Changing a minibinder against a phage baseplate plug protein

The target, a bacterial phage baseplate plug family protein: MAITTIYELPLFADSTNYRYSTALGGQSLGIRLYWNSRAGLWHMDVLRDDESPIYTGLALVPQFPLLADIPNTELPGYFLLKPINIELGVSPTDKLKDDPLSIASLFKLFYMLPGEGQRYGDAPRPGDWDEIIQAFYVRR

The starting minibinder: DIEEFDFDGVENIQEAIFLILDFVSKRSKDSAKAKARERTFRIRLKNSKEPFVVTIKPTIVKV

Co-folded model of the target and the binder:
């Protein structure tokens, strides 16, 4: 029996640079989220309780599994910024460039913690996910 | 409570998780209470002998 635990991390619409503390998989972490206008992407820092960095400057590329191929016993899971279906023919990533705070309404942020004995499997390529999402929501 | 899904056209667990996340994301938009509770999904894939269990948990945050 394969078990995967997924944590939903909140996204807020009131700041382009903010930080909160949370627990993922029983580990207390600081999460900092900020908009990088030069890159056109939100970025994330993952901090320990003492504010020392585990990772800094992680670019939140939609549907790209962040850290999935990096062995790290301190942070064994991976992050996924996932667009939610809002309208056909509308690109959430294009809207994000026009209004960075729209991330809270256009995306969800997840942390995937695979169970013991599970490994990260194949993930769809980033370009393929936009088509899959639109086709899936049309049928649903 | 455990929700069961049967994905006839899906053979990859990552695709099934992706579809579950889409389902949860759409319903969270329609329900504010979805963020307050843990949800567990039992998933049957085409050609899979064992079911997969996925649990989605809300996080508690401090600013």
């Amino acid at each position: 029996m394969a078990i995967t635990t997924i944590y939903e991390l909140p996204l807020f619409a009131d700041s382009t640079n903010y930080r909160y503390s949370t627990a993922l998989g029983g580990q207390s972490l600081g999460i900092r989220l900020y908009w990088n206008s030069r890159a056109g992407l939100w970025h994330m820092d993952v901090l320990r309780d003492d504010e020392s960095p585990i990772y800094t400057g992680l670019a939140l590329v939609p549907q790209f599994p962040l850290l999935a191929d990096i062995p790290n016993t301190e942070l064994p899971g991976y992050f996924l910024l996932k667009p939610i279906n809002i309208e056909l023919g509308v690109s959430p990533t294009d809207k994000l460039k026009d209004d960075p705070l729209s991330i809270a309404s256009l995306f969800k942020l997840f942390y995937m913690l695979p169970g013991e004995g599970q490994r990260y499997g194949d993930a769809p390529r980033p370009g393929d996910w936009d088509e899959i999402i639109q086709a899936f929501y049309v049928r649903r | 409570d455990i929700e069961e899904f049967d994905f006839d056209g899906v053979e990859n667990i990552q695709e099934a998780i992706f579809l579950i996340l889409d389902f949860v994301s759409k319903r969270s938009k329609d329900s504010a209470k979805a963020k307050a509770r843990e949800r567990t999904f039992r998933i049957r894939l085409k050609n899979s002998k064992e079911p997969f269990v996925v649990t989605i948990k809300p996080t508690i945050v401090k600013v």

The binder's third strand pairs with the target's N-terminal strand, through backbone hydrogen bonds running from target Ala2 to Glu8. The binder's helix lies against target Ile6, Lys82, Phe110, Met112, Trp129 and Phe136, and its tail reaches target Pro10 and Tyr20.

All structures and binding outcomes here are computed, not measured. Each variant is built on and compared with the baseline, the best design so far.

1. What does I20A + D30N + T55I do? It is predicted to bind far better and becomes the baseline. On the binder's pairing strand, Ile55 keeps threonine's backbone bonds and adds a nonpolar contact with target Ile3. Binder Asn30 grazes target Lys108, while helix position 20 has no steady contact before or after. The greasier strand may help, but no change is tested alone.

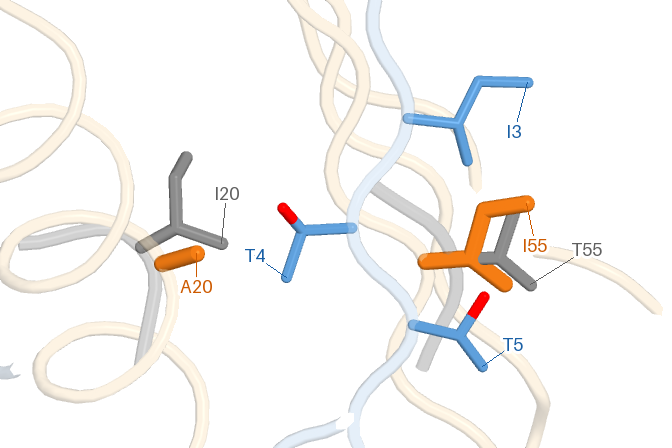
T55I and I20A with target Ile3, Thr4 and Thr5; in close-ups, old side chains are gray, new ones orange and target residues blue. Dashes in these pictures mark polar contacts in a single prediction; the text goes by what most predictions agree on, which may be fewer bonds.

2. How does Q14Y + P51V + V61H fare? It is predicted to bind worse and is dropped. Helix position 14 trades a hydrogen bond to the backbone of target Ala123 for contact with target Glu131 and Ile132. In the binder's tail, His61 adds target Phe12 to valine's neighbors, and position 51 stays marginal. The new contacts may not repay the lost bond.

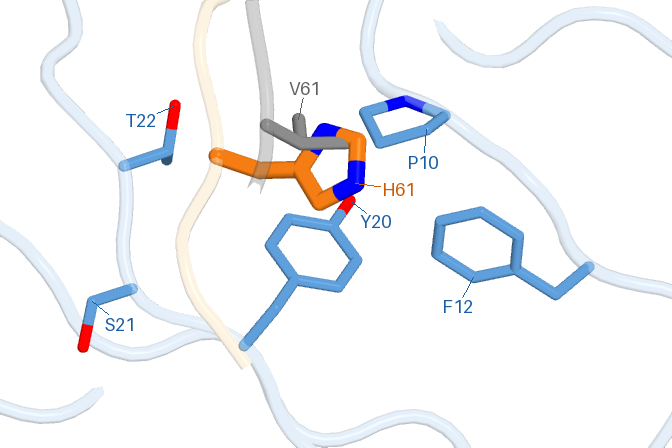
V61H with target Pro10, Phe12, Tyr20, Ser21 and Thr22.

3. What about L21D + V61Q + K62E? The prediction is strongly deleterious, so the baseline stays. Leu21, on the binder's helix, sits among target Ile6, Lys82, Phe110, Met112 and Trp129. Aspartate gives up this largely oily pocket for a salt bridge to target Lys108, and the pose shifts. The binder's tail also loses its hold on target Pro10, Tyr20 and Ser21.

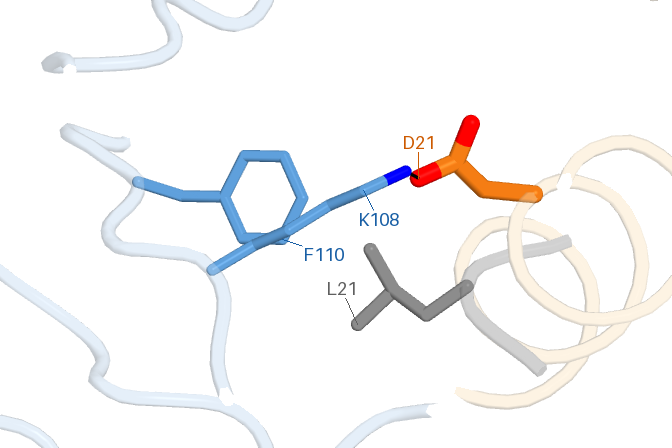
L21D with target Lys108 and Phe110, the old binder laid onto the new pose.

4. And L21D + V24I + I56L? This is predicted to bind far worse and is discarded. The binder cannot be placed reliably, so there are no new contacts to read. Binder positions 24 and 56, which met target Phe110 and Ile6, stay hydrophobic, making the charge at 21 the likeliest cause.

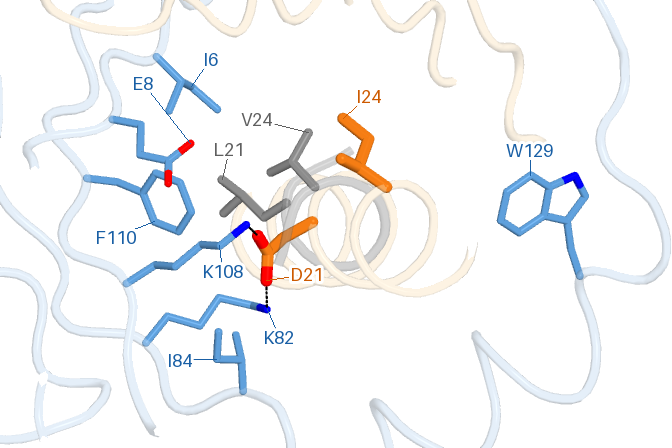
L21D and V24I with target Ile6, Glu8, Lys82, Lys108, Phe110 and Trp129.

5. Where does L21I + E50P + I60L land? It is predicted to be deleterious and is not kept. Binder Ile21 retains most of the pocket but misses target Trp129, perhaps because it branches closer to the backbone. Binder Pro50 loses glutamate's hydrogen bond to target Met1, while Leu60 preserves the backbone bond to target Thr22.

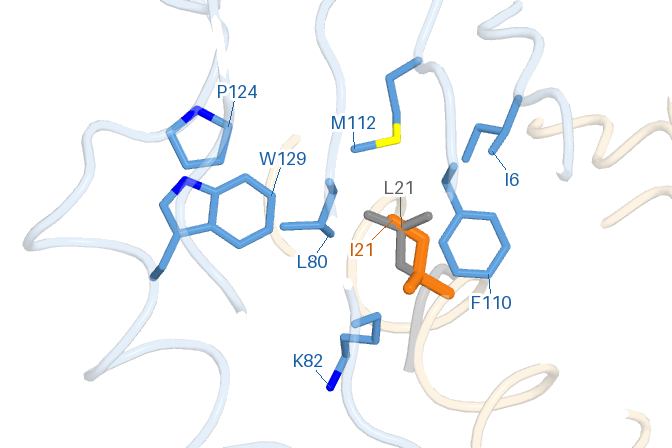
L21I with target Ile6, Phe110, Met112 and Trp129.

6. What comes of L21F + K62A? Predicted binding is far worse, and the baseline holds. Binder Phe21 reaches target Leu80 and Phe136 but loses Trp129, and binder Val54 parts from target Ile6. Since binder Ala62 keeps the backbone bond to target Ser21, a poorly fitting ring is the more plausible explanation.

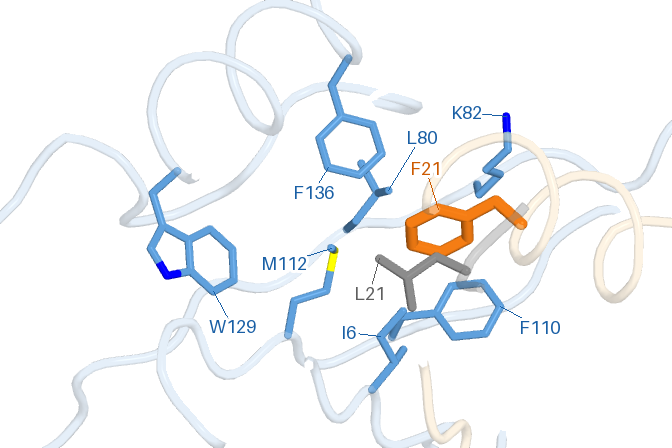
L21F with target Leu80, Phe110, Trp129 and Phe136.

7. How about I13V + V24M + R39I? This variant is predicted to bind worse and is set aside. Helix position 13 stays peripheral, binder Met24 meets target Phe110 as valine did, and Ile39, on the binder's second strand, loses arginine's faint contact with target Glu8. Binder Lys57 also loses its backbone bond to that glutamate, suggesting looser strand pairing.

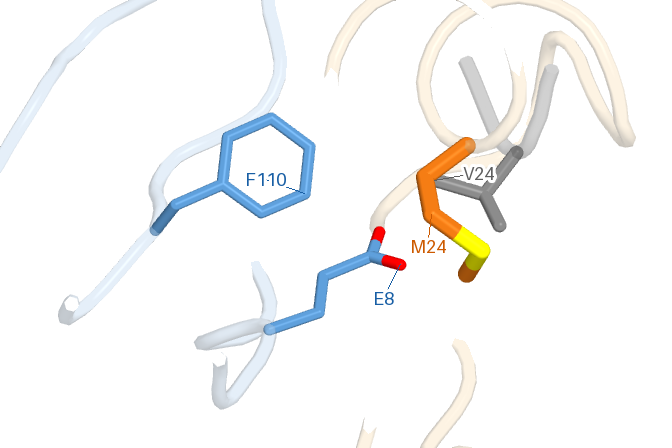
V24M with target Glu8 and Phe110.

8. What happens with Q14E + L21E + N30D? It is predicted to be strongly deleterious and is dropped. No dependable pose emerges. All three changes add negative charge, and the one at binder position 21 probably costs most, since burying a carboxylate among hydrophobic side chains is expensive.

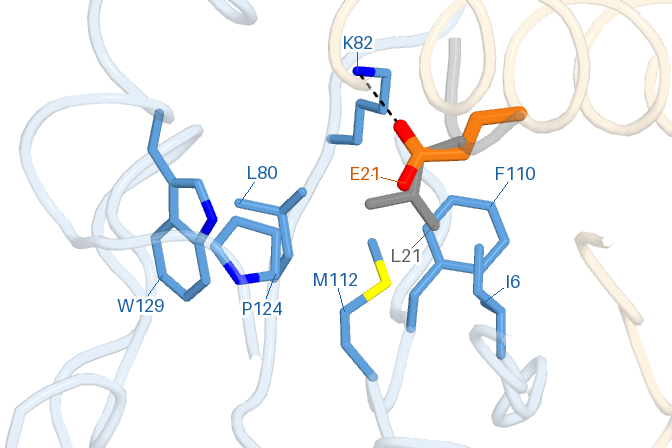
L21E with target Ile6, Lys82, Phe110, Met112 and Trp129.

9. What is the effect of F7L + S25V + K62Q? It is predicted to be neutral, leaving the baseline in place. On the binder's helix, Val25 adds target Phe110 to serine's contacts with target Lys82 and Ile84. Binder Leu7 loses a glancing contact with target Arg140. Binder Gln62 keeps the bond to target Ser21, which uses only backbone atoms.

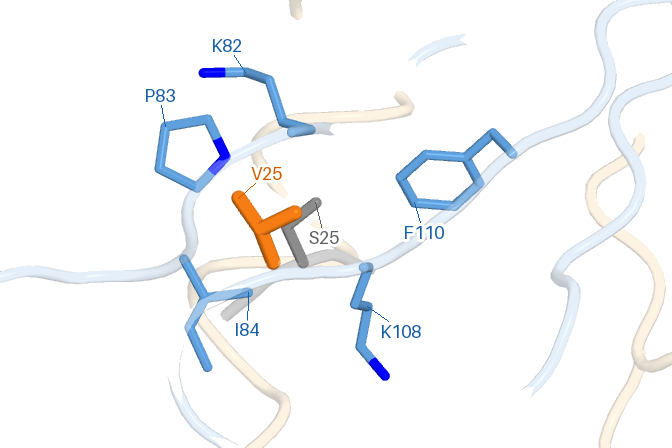
S25V with target Lys82, Ile84 and Phe110.

10. And F7Y + L21S + K29G? Binding is predicted to be far worse, so none is kept. The binder's placement becomes uncertain. Its positions 7 and 29 had little or no target contact, which points to Ser21: though uncharged, it is probably too small and polar for leucine's pocket.

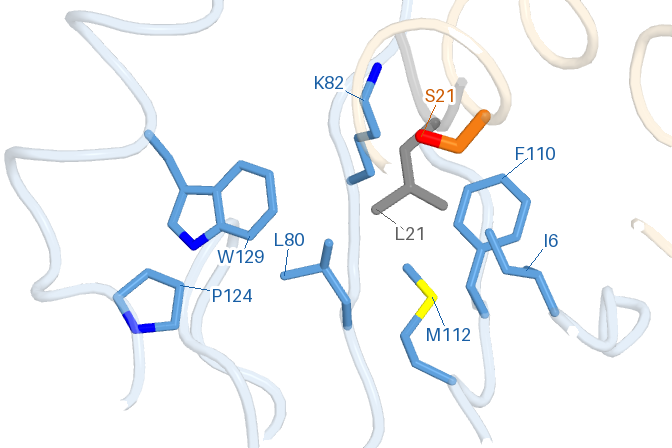
L21S with target Ile6, Phe110, Met112 and Trp129.

11. How does I13F + P58T turn out? The pair is predicted to be beneficial and joins the baseline. Isoleucine at helix position 13 only skimmed target Gln118 and Asp122, whereas the larger phenylalanine rests against target Asp128 and Ile132. Binder position 58 still just brushes target Glu8, and binder Asn30 gains a hydrogen bond to the backbone of target Leu11. The ring may help, though losing proline could also relax the strand.

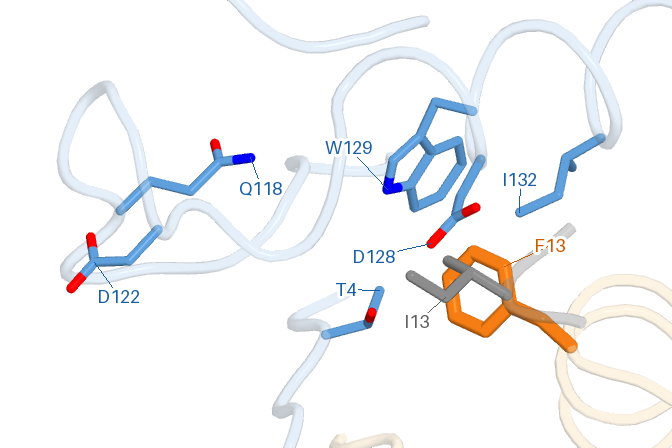
I13F with target Gln118, Asp122, Asp128 and Ile132.

12. What does A32D + I55V bring? It is predicted to bind worse and is not adopted. Binder loop residue Ala32 lay against target Phe12, and aspartate, a poor partner for that ring, loses the contact. The shorter binder Val55 keeps its backbone bonds but no longer reaches target Ile3. Either loss could matter.

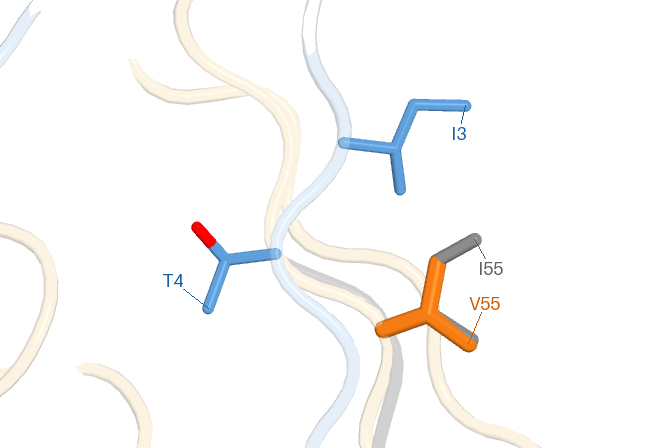
I55V with target Ile3 and Thr4.

13. What of I17F + K26P + V63I? The predicted effect is strongly deleterious, and the baseline stands. No trustworthy pose is found. Binder Ile17 fitted against target Thr4 and Ile132, where a ring may crowd, and proline at 26 could disrupt the binder's helix. The tail change, beside target Phe12, is chemically milder.

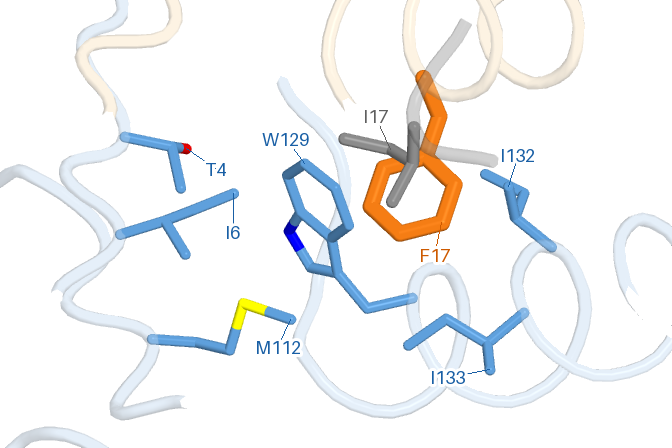
I17F with target Thr4, Ile6, Trp129 and Ile132.

14. How does V24W + I56Y + T59A do? It is predicted to bind far worse and is discarded. The complex cannot be modelled with confidence. Binder Val24 and Ile56 both lay against target Glu8, where bulky aromatics may not fit. Binder Ala59 also lacks the hydroxyl that threonine offered to that residue's backbone.

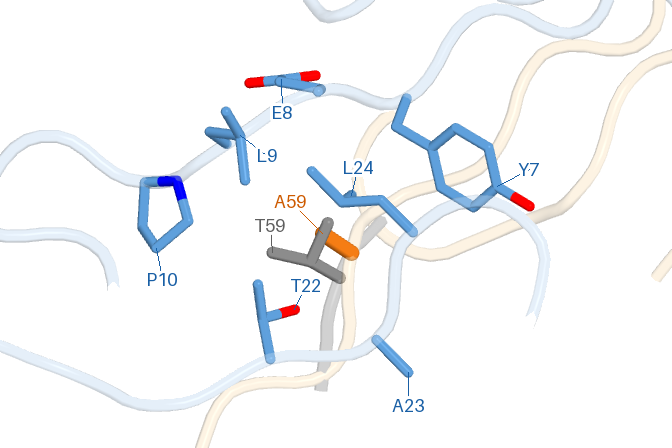
T59A with target Tyr7, Glu8, Leu9 and Pro10.

15. And A32M + R39S + P51L? This is predicted to be deleterious, so the baseline is unchanged. Binder Met32 still meets target Phe12, and binder Leu51 gains contact with target Met1 and a backbone bond to target Ala2. However, binder Ser39 gives up the salt bridge that arginine makes with target Glu8 in this baseline, which may outweigh those gains.

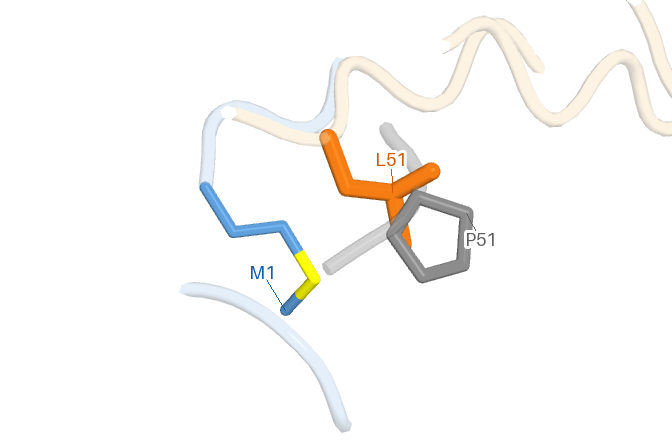
P51L with target Met1.

16. What follows from Q14L + N30F + P51W? It is predicted to bind worse and is dropped. Binder Asn30 hydrogen bonds to the backbone of target Leu11, Ala104 and Phe107. Phenylalanine's ring cannot do that and lies against target Glu8 and Pro10 instead. Binder Leu14 keeps glutamine's neighbors and Trp51 stays marginal, so the lost bonds are the likeliest cause.

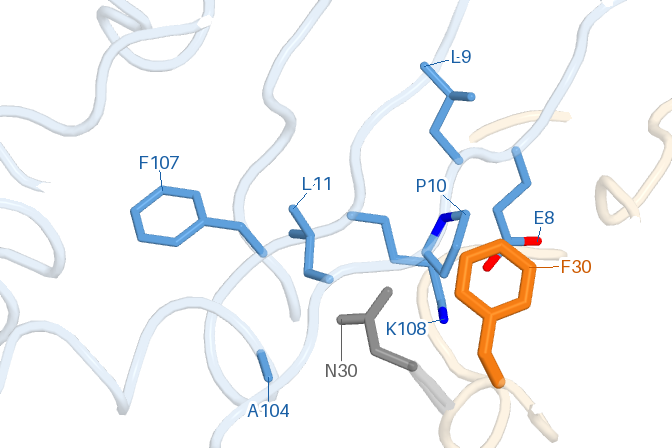
N30F with target Glu8, Pro10, Leu11, Ala104 and Phe107.

17. What does E15R + P51D + I56V do? It is predicted to bind better and becomes the baseline. Helix position 15 trades a slight contact with target Arg139 for arginine's long side chain lying on target Ile132. Binder Phe18 gains target Trp129 and Ile132, while binder Phe13 moves from target Asp128 and Ile132 to Asp122. Binder Val56 still meets target Ile6 and Glu8, and Asp51 stays peripheral. A better-seated helix may explain the gain.

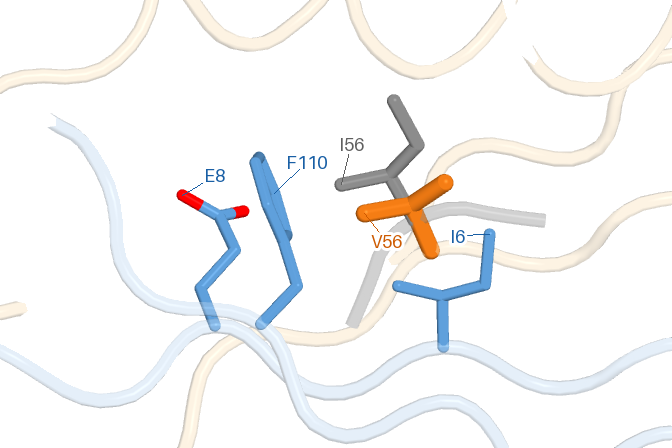
I56V with target Ile6, Glu8 and Phe110.

This last baseline is the best design overall, carrying I13F + E15R + I20A + D30N + P51D + T55I + I56V + P58T. It is predicted to bind far better than the start, with a confidently modelled interface.

Its sequence: DIEEFDFDGVENFQRAIFLALDFVSKRSKNSAKAKARERTFRIRLKNSKEDFVVIVKTTIVKV

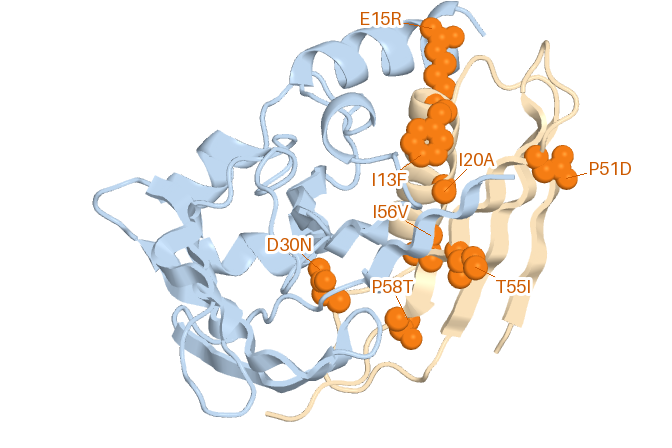
The final complex, with the target pale blue, the binder pale orange and side chains that differ from the start as orange spheres.

So what does this target want? The predictions favor leucine at binder position 21, in the pocket around target Ile6, Phe110, Met112 and Trp129. Every variant that replaces it, whether with a charged, small, differently branched or aromatic residue, is predicted to bind worse, though each also carries other changes. Around it, the best design has phenylalanines at binder positions 13 and 18 and aliphatic residues at 17 and 24.

The predictions also favor unbroken pairing between binder residues 53 to 59 and the target's N-terminal strand, with isoleucine at 55, a compact hydrophobe at 56 and threonine at 59. Polar groups belong where they have partners: binder Asn30 against exposed target backbone, Asp22 against target Lys82, and probably Arg39 near target Glu8. The predictions argue against proline in the helix, charge beside target Phe12, and large rings at binder positions 17, 24, 30 and 56, although none of these is tested alone.